Researcher: A phenylalanine in a loop beside a patch of helices marks this site on the phage gp6-like head-tail connector protein from Bacilli. The binder is a nanobody, numbered sequentially along its chain.

Target: MAEFITASELADELHIDQTPEELATLGALIKDASAIVRGSISPDLTEADALVKAPEQFNRLVGSVATSLYYDRALTNGFSHGQMIILQQITGIVKGGA

Starting nanobody: QVQLVESGGGLVQAGGSLRLSCAASGYTDSIYAMGWFRQAPGKEREGVAAMFLRVGPALYADSVKGRFTISRDKGKNTVYLQMDSLKPEDTATYYCAAMDLRRGPGEYDHWGQGTQVTVSS

Modelled complex:
């Protein structure tokens, strides 16, 4: 069963103190990142479907985008090249065998 | 061949409001995000607000959160920035920008020429 990235896991990765306020912020950013990623692929793609079809790639990209949002709330720099590569990989898997 | 044209800038007193518009034209089918940026003289350009046009949240810089609202006209490829409770520090040239899936990595690929916003004290 694929597990979705948690605020605590992301805070550990980023060396952020796990106060209630920081965990709440990271949780909201993870939700925002999930919506951004799924919407960039298809308006109908659910989080559950993404986790079933491309669990590793989806978790990695959501974590990366949430990190970008944490340090750049307006996403001033857009997506990195690496984020776009993973997005394309997920798109291929989700629309798979198309 | 995407063109972005901003309008709605001007001079306003502190505490006032302005609404900026950005009209997108040309081959816009692959535009998936639009945003507003600003640059004051002698400063680096900074992101102000962005939205994802298919599905996704509106995003705001901390300095404008709660005061500015990004929105769109679904049928006209127009994005707006409603700016309320304006402060002299909001004085800048405001630019509209768009992310285009056909132009490579997820950077803002298309930029408007800018519209001046001046907030007097």
């Amino acid at each position: 069963m694929a597990e979705f990235i948690t605020a605590s896991e992301l805070a550990d990765e980023l060396h952020i103190d796990q106060t209630p306020e920081e965990l709440a912020t990271l949780g909201a950013l993870i939700k925002d990142a999930s919506a951004i990623v799924r919407g960039s692929i298809s308006p109908d793609l659910t989080e559950a479907d993404a986790l079933v079809k491309a669990p590793e790639q989806f978790n990695r990209l959501v974590g990366s985008v949430a990190t970008s949002l944490y340090y750049d709330r307006a996403l001033t720099n857009g997506f990195s090249h690496g984020q776009m590569i993973i997005l394309q990989q997920i798109t291929g898997i989700v629309k798979g065998g198309a | 061949q995407v063109q972005l044209v901003e309008s709605g800038g001007g001079l306003v007193q502190a505490g006032g409001s302005l609404r900026l518009s950005c009209a997108a034209s040309g081959y816009t089918d692959s535009i998936y995000a639009m945003g507003w940026f600003r640059q004051a003289p002698g400063k680096e350009r900074e992101g102000v607000a962005a939205m994802f046009l298919r599905v996704g949240p509106a995003l705001y810089a901390d300095s404008v959160k709660g005061r500015f609202t990004i929105s769109r006209d679904k049928g006209k490829n127009t994005v707006y920035l409603q700016m309320d409770s304006l402060k002299p520090e909001d004085t800048a040239t405001y630019y509209c920008a768009a992310m285009d899936l056909r132009r490579g990595p997820g950077e803002y690929d298309h930029w408007g020429q800018g519209t001046q916003v001046t907030v007097s004290s």

Where do they meet?

Modeller: Every structure and binding outcome here is computed, not measured. In CDR2, Phe52 rests against that phenylalanine, target Phe79, and target Ile36 and Leu75. The binder's Pro57 and Leu59 also cover target Ile36, while CDR3 and the framework meet the loop.

Researcher: How do Pro57 to Ser and Gly106 to Phe together change affinity?

Modeller: They lower predicted affinity. Pro57 lies against target Asp32 and Ile36, and Gly106 in CDR3 hydrogen-bonds backbone to backbone with target Phe79. The variant cannot be placed reliably, so neither mutation can be singled out.

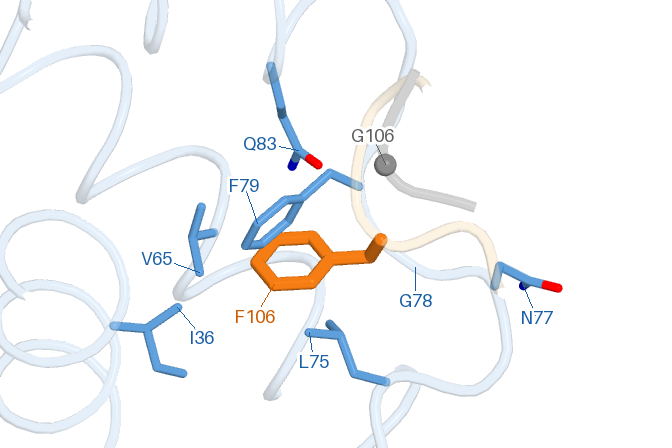
Gly106 to Phe, overlaid on the earlier pose, with the old residue gray, the new orange, and target residues including Leu75 and Phe79 blue. These views use one predicted model apiece and draw its polar contacts as dashes; the text goes by what most predictions agree on, which may be fewer bonds.

Researcher: With Ala50 to Val and Glu107 to Lys, is binding kept, gained or lost?

Modeller: A gain is predicted, and both carry forward. Position 50 in CDR2 only grazes target Ala74 either way. In CDR3, Lys107 reaches target Met84 where glutamate has no lasting contact, and Tyr108 gains a hydrogen bond to the backbone of target Leu75. That suggests a better-seated CDR3, though neither mutation is isolated.

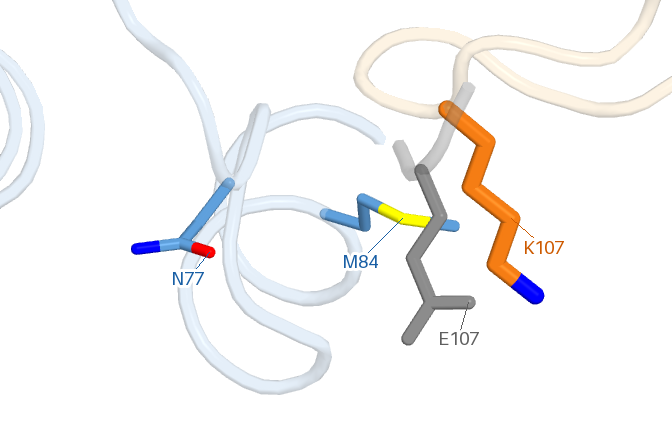
Glu107 to Lys, with target Asn77 and Met84.

Researcher: Do Pro57 to Arg and Tyr108 to Trp make a weaker binder?

Modeller: Yes, far weaker in prediction. Larger side chains replace the proline on the target helix and the tyrosine bonded to target Leu75. Crowding is possible, but no dependable structure shows it.

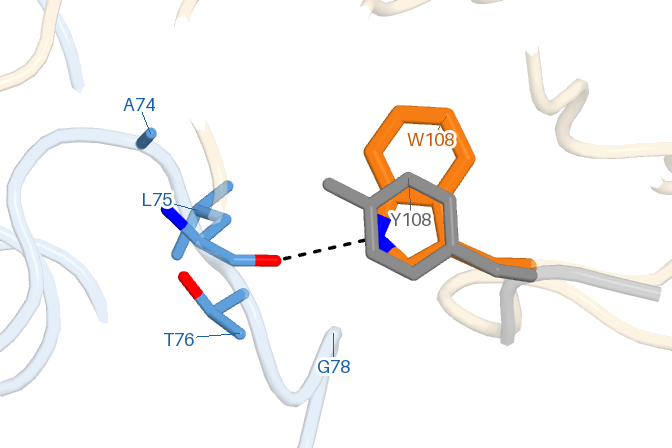
Tyr108 to Trp, with target Ala74, Leu75 and Thr76.

Researcher: What does Val55 to Thr do to affinity?

Modeller: Predicted affinity hardly moves. This CDR2 position stays against target Pro43, and threonine adds hydrogen bonds to the backbone of target Ala35 and Gly39. These may only repay the cost of taking its hydroxyl out of water. Valine stays.

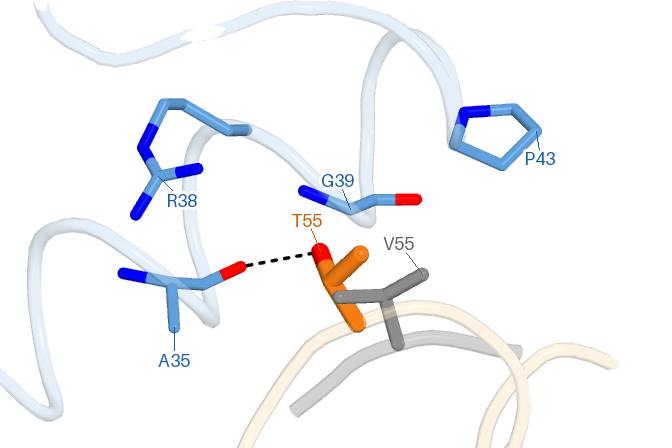
Val55 to Thr, with target Ala35, Gly39 and Pro43.

Researcher: Should Val50 to Met with Tyr108 to Lys keep, gain or lose binding?

Modeller: A large loss is expected. Met50 merely brushes target Ala74 and Leu75, and Lys108 loses tyrosine's hydrogen bond. The binder shifts, and target Phe79 meets Tyr32 of CDR1 instead of pairing with Gly106, apparently a poor exchange.

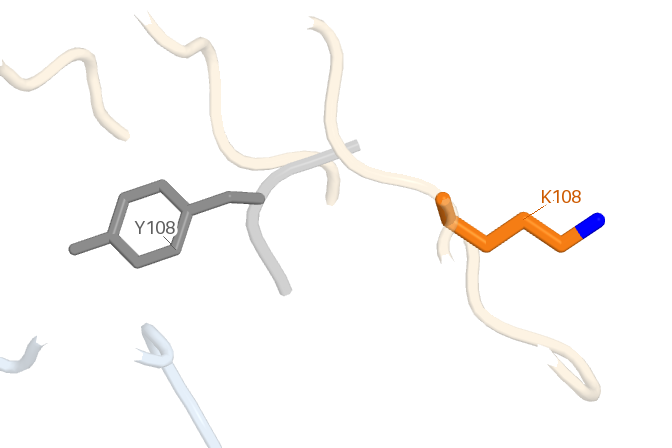
Tyr108 to Lys, with the old binder overlaid on the new pose and no target residue close enough to draw.

Researcher: Is binding weaker with Val50 to Ala and Met99 to Gln?

Modeller: Yes, it is predicted to be much weaker. Beforehand, Val50 and CDR3's Met99 only skim target Ala74 and Gly78, respectively. The variant has no trustworthy placement, and such light contacts do not explain the loss.

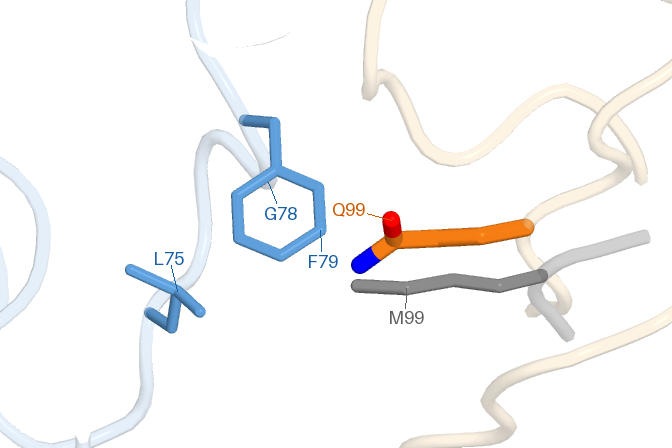
Met99 to Gln, with target Leu75, Gly78 and Phe79.

Researcher: How does Gly56 to Glu affect affinity?

Modeller: Modelled affinity is about the same, so glycine stays. This CDR2 glycine grazes target Ala35, while glutamate finds no stable partner. The binder's Tyr32 gains contacts with target Ile36, Gly39 and Ser40, without evident benefit.

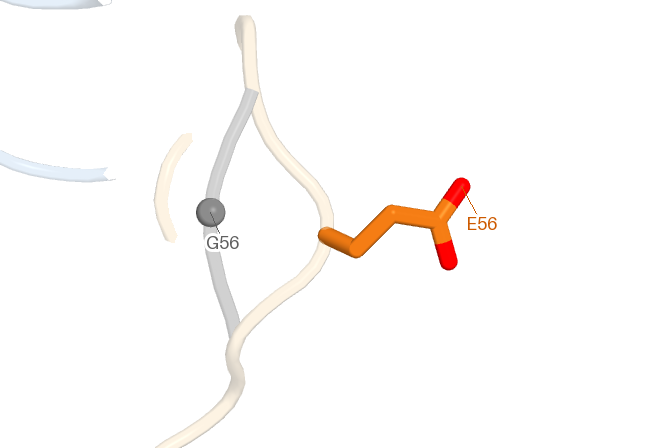
Gly56 to Glu, with the old binder overlaid on the new pose and no target residue within drawing range.

Researcher: Does Pro57 to Leu keep, gain or lose binding?

Modeller: It is expected to keep it. Leucine covers target Asp32 and Ile36 as proline does, plausibly because both are modest aliphatic residues. Tyr32 gains the same contacts as in the previous step. The best design so far is unchanged.

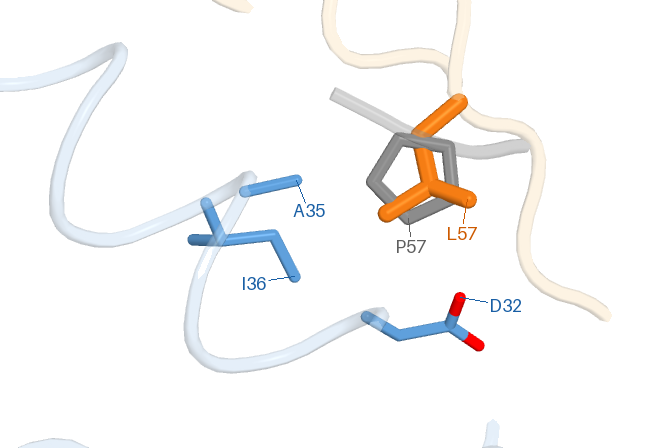
Pro57 to Leu, with target Asp32, Ala35 and Ile36.

Researcher: Does the binder's Tyr32 to Ile weaken it?

Modeller: No, predicted binding is far stronger, making this the best design so far. Isoleucine nestles against target Ser40, which tyrosine hardly reaches. Elsewhere, Arg54 gains a hydrogen bond to the backbone of target Gly39, Leu59 meets target Ala74, and Met99 meets target Phe79, while Pro105 leaves target Leu87. The smaller side chain may let neighbouring loops settle.

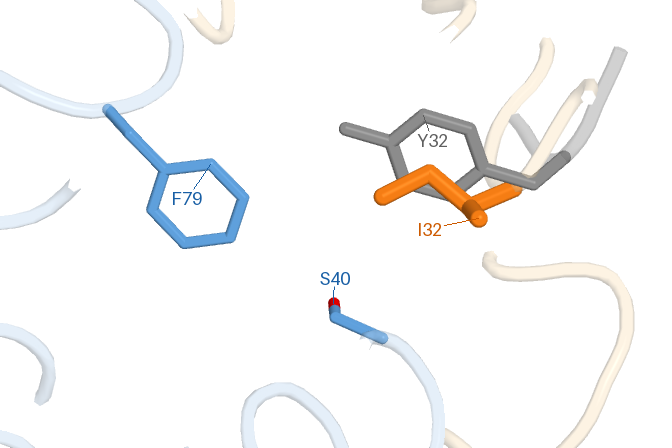
Tyr32 to Ile, with target Ser40 and Phe79.

Researcher: How does Asp109 to Val change affinity?

Modeller: Little change is predicted, and aspartate stays. Neither residue at this CDR3 position holds onto the target. Ile32 and Arg54 lose their packing against target Ser40 and Pro43, respectively, at no apparent cost.

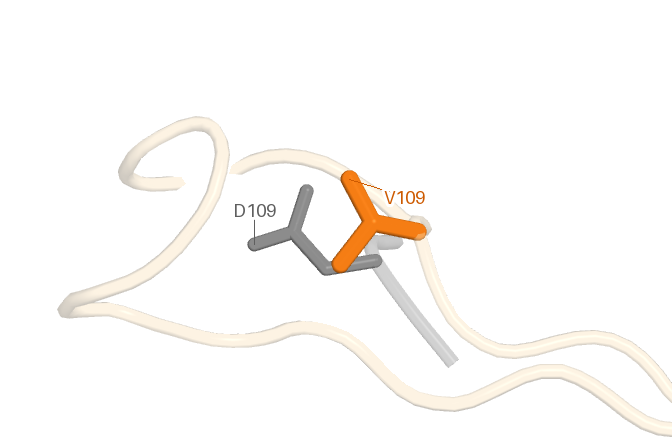
Asp109 to Val, with no target residue near enough to show.

Researcher: Is binding kept, gained or lost with Arg54 to Lys?

Modeller: Kept, by prediction. Arginine in CDR2 bonds to target Gly39 and leans on target Pro43, whereas lysine just brushes that glycine. Those contacts seem dispensable, though arginine remains.

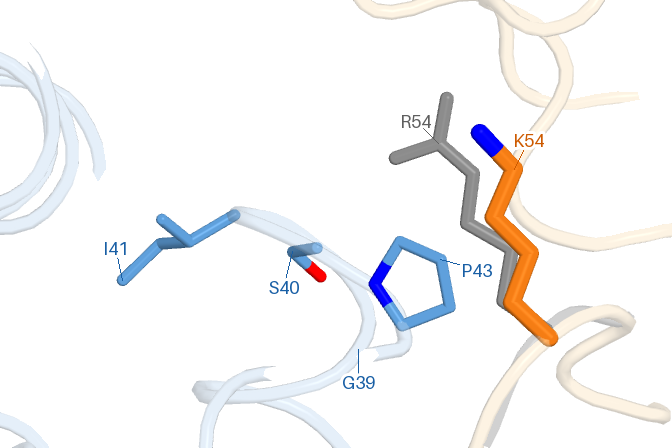
Arg54 to Lys, with target Gly39 and Pro43.

Researcher: Do Leu59 to Gln and Leu101 to Gln weaken binding?

Modeller: Yes, the predicted drop is large. Leu59 sits against target Leu69, Ala74 and Leu75, and CDR3's Leu101 against target Ser40 and Met84. Gln59 hydrogen-bonds to target Asp32 and Arg73 with some packing retained, and Gln101 bonds to the backbone of target Ser40. Met99 also leaves target Phe79. The polar bonds apparently cannot replace the hydrophobic cover.

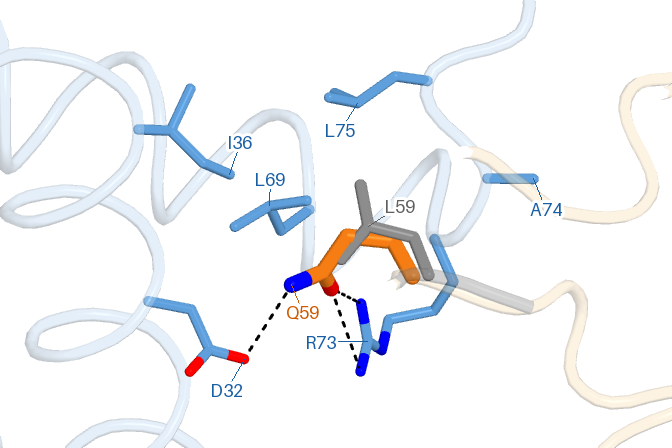
Leu59 to Gln, with target Asp32, Leu69, Arg73 and Leu75.

Researcher: What happens to affinity with Ile32 to Met and Phe52 to Asn?

Modeller: Computed affinity falls sharply, and no reliable arrangement emerges. Small, polar asparagine seems a poor substitute for a ring against target Ile36 and Leu75, but the change beside target Ser40 could also contribute.

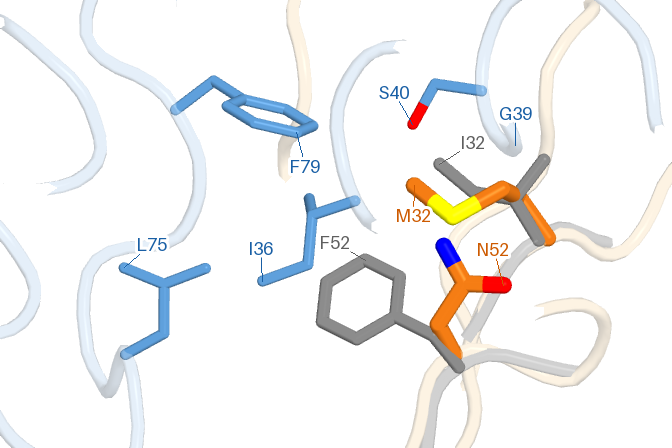
Phe52 to Asn and Ile32 to Met, overlaid on the earlier pose, with target Ile36, Ser40 and Leu75.

Researcher: Would Pro57 to Phe with Tyr108 to Thr keep, gain or lose binding?

Modeller: A heavy loss is expected, with the binder's position uncertain. Phenylalanine might crowd target Asp32 and Ile36, or threonine might fall short of target Leu75.

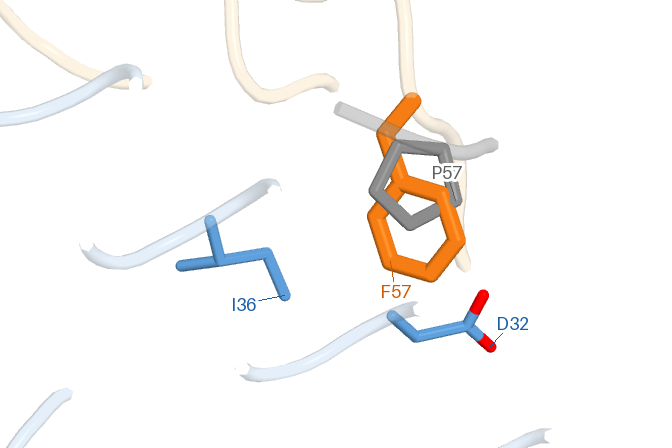
Pro57 to Phe, with target Asp32 and Ile36.

Researcher: Does Phe52 to Leu alone make a weaker binder?

Modeller: Yes, far weaker as modelled, with no convincing complex. Leucine is hydrophobic too, so the surface at target Ile36 and Leu75 seems to need the broad, flat ring.

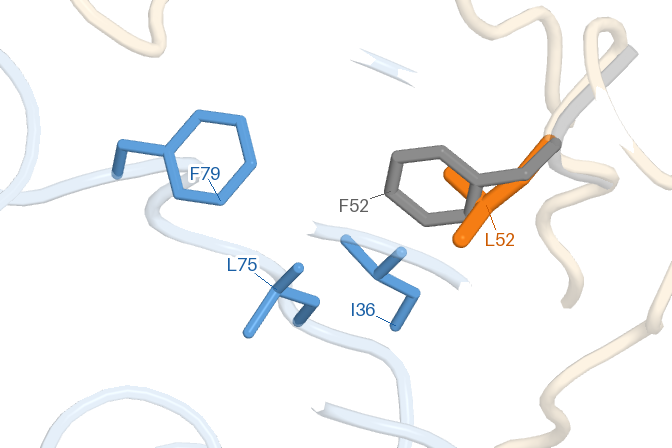
Phe52 to Leu, overlaid on the earlier pose, with target Ile36, Leu75 and Phe79.

Researcher: How does Pro57 to Trp alter affinity?

Modeller: It greatly lowers predicted affinity and leaves the pose unresolved. The space against target Asp32 and Ile36 accepts proline or leucine, so tryptophan is probably too bulky.

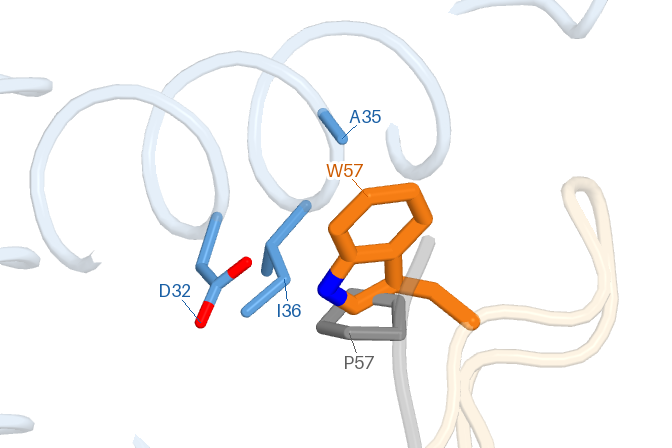
Pro57 to Trp, with target Asp32, Ala35 and Ile36.

Researcher: Do Arg54 to Leu and Gly106 to Glu keep, gain or lose binding?

Modeller: They are predicted to lose a great deal. The hydrogen bonds from these positions to target Gly39 and Phe79 disappear. Leu101 also leaves target Ser40 and Met84, and Lys107 releases the backbone of target Asn77. A side chain at 106 may unseat CDR3, although the mutations are not separated.

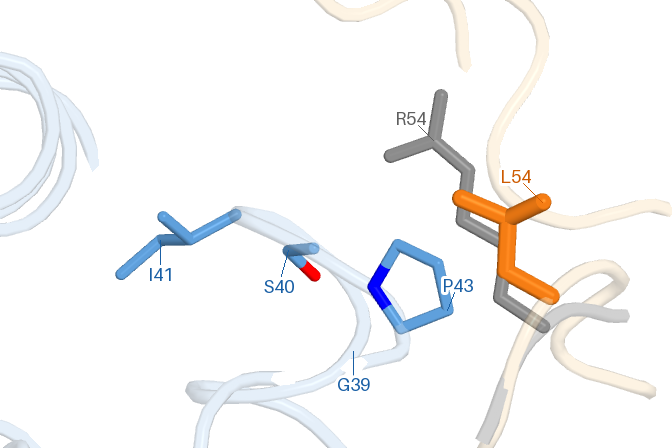
Arg54 to Leu, with target Gly39 and Pro43.

Researcher: Is the binder weaker with Arg54 to Tyr and Pro57 to His?

Modeller: Yes, much weaker in prediction. Tyr54 lies against target Gly39 and Pro43 without arginine's hydrogen bond, while His57 keeps proline's contacts and bonds to target Asp32. Phe52 gains target Phe79, but Val55, Leu101 and Lys107 lose contacts, suggesting that the new rings disturb the wider fit.

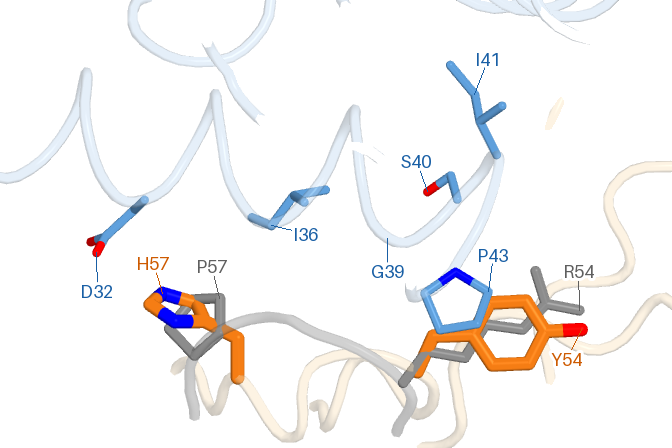
Arg54 to Tyr and Pro57 to His, with target Asp32, Ile36, Gly39 and Pro43.

Researcher: How do Val50 to Ala and Pro57 to Leu change affinity?

Modeller: They raise predicted affinity, and both are kept. Position 50 still skims target Ala74, and 57 still covers target Asp32 and Ile36. Val55 moves from target Pro43 to Ala35, Arg54 leaves that proline, and framework Gly47 loses its bond to target Thr76. These contacts do not clearly explain the gain. Leu57 alone is neutral in the earlier Tyr32 design, so neither mutation earns sole credit.

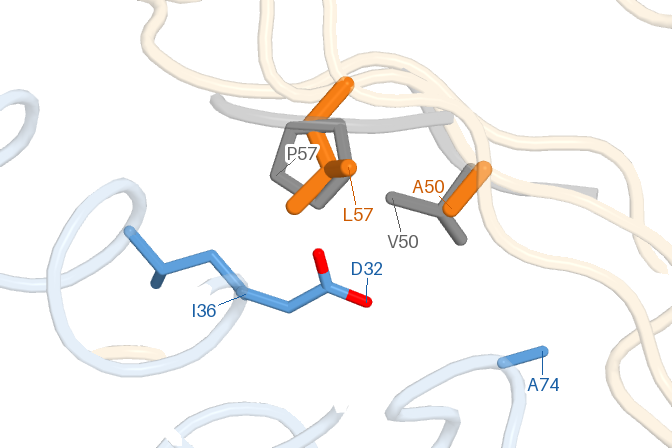
Pro57 to Leu and Val50 to Ala, with target Asp32, Ile36 and Ala74.

Researcher: Which design is best overall?

Modeller: This one, with Tyr32 to Ile, Pro57 to Leu and Glu107 to Lys, is predicted to bind far better than the start.

Final nanobody: QVQLVESGGGLVQAGGSLRLSCAASGYTDSIIAMGWFRQAPGKEREGVAAMFLRVGLALYADSVKGRFTISRDKGKNTVYLQMDSLKPEDTATYYCAAMDLRRGPGKYDHWGQGTQVTVSS

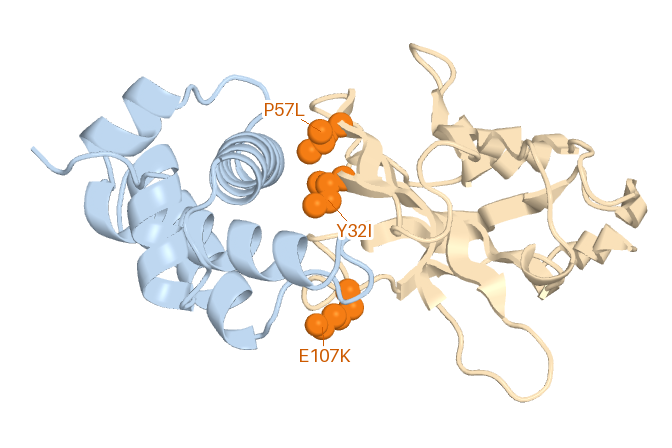
The final complex, with the target pale blue, the binder pale orange, and side chains differing from the start as orange spheres.

Researcher: What does this target want from a binder?

Modeller: The predictions favor hydrophobic cover: an aromatic Phe52 on target Ile36 and Leu75, a modest aliphatic residue at 57, Leu59 on target Leu69 and Ala74, and Met99 and Leu101 around target Phe79. They prefer isoleucine to tyrosine at binder position 32. Along the target loop, they favor framework Phe37 against target Thr76, with Gly106 and Lys107 hydrogen-bonding to the target backbone.

They argue against removing the ring at 52 or placing tryptophan at 57. From paired mutations only, they also discourage replacing Gly106 or Tyr108, or making 59, 99 and 101 polar. Extra hydrogen bonds alone do not promise better predicted binding.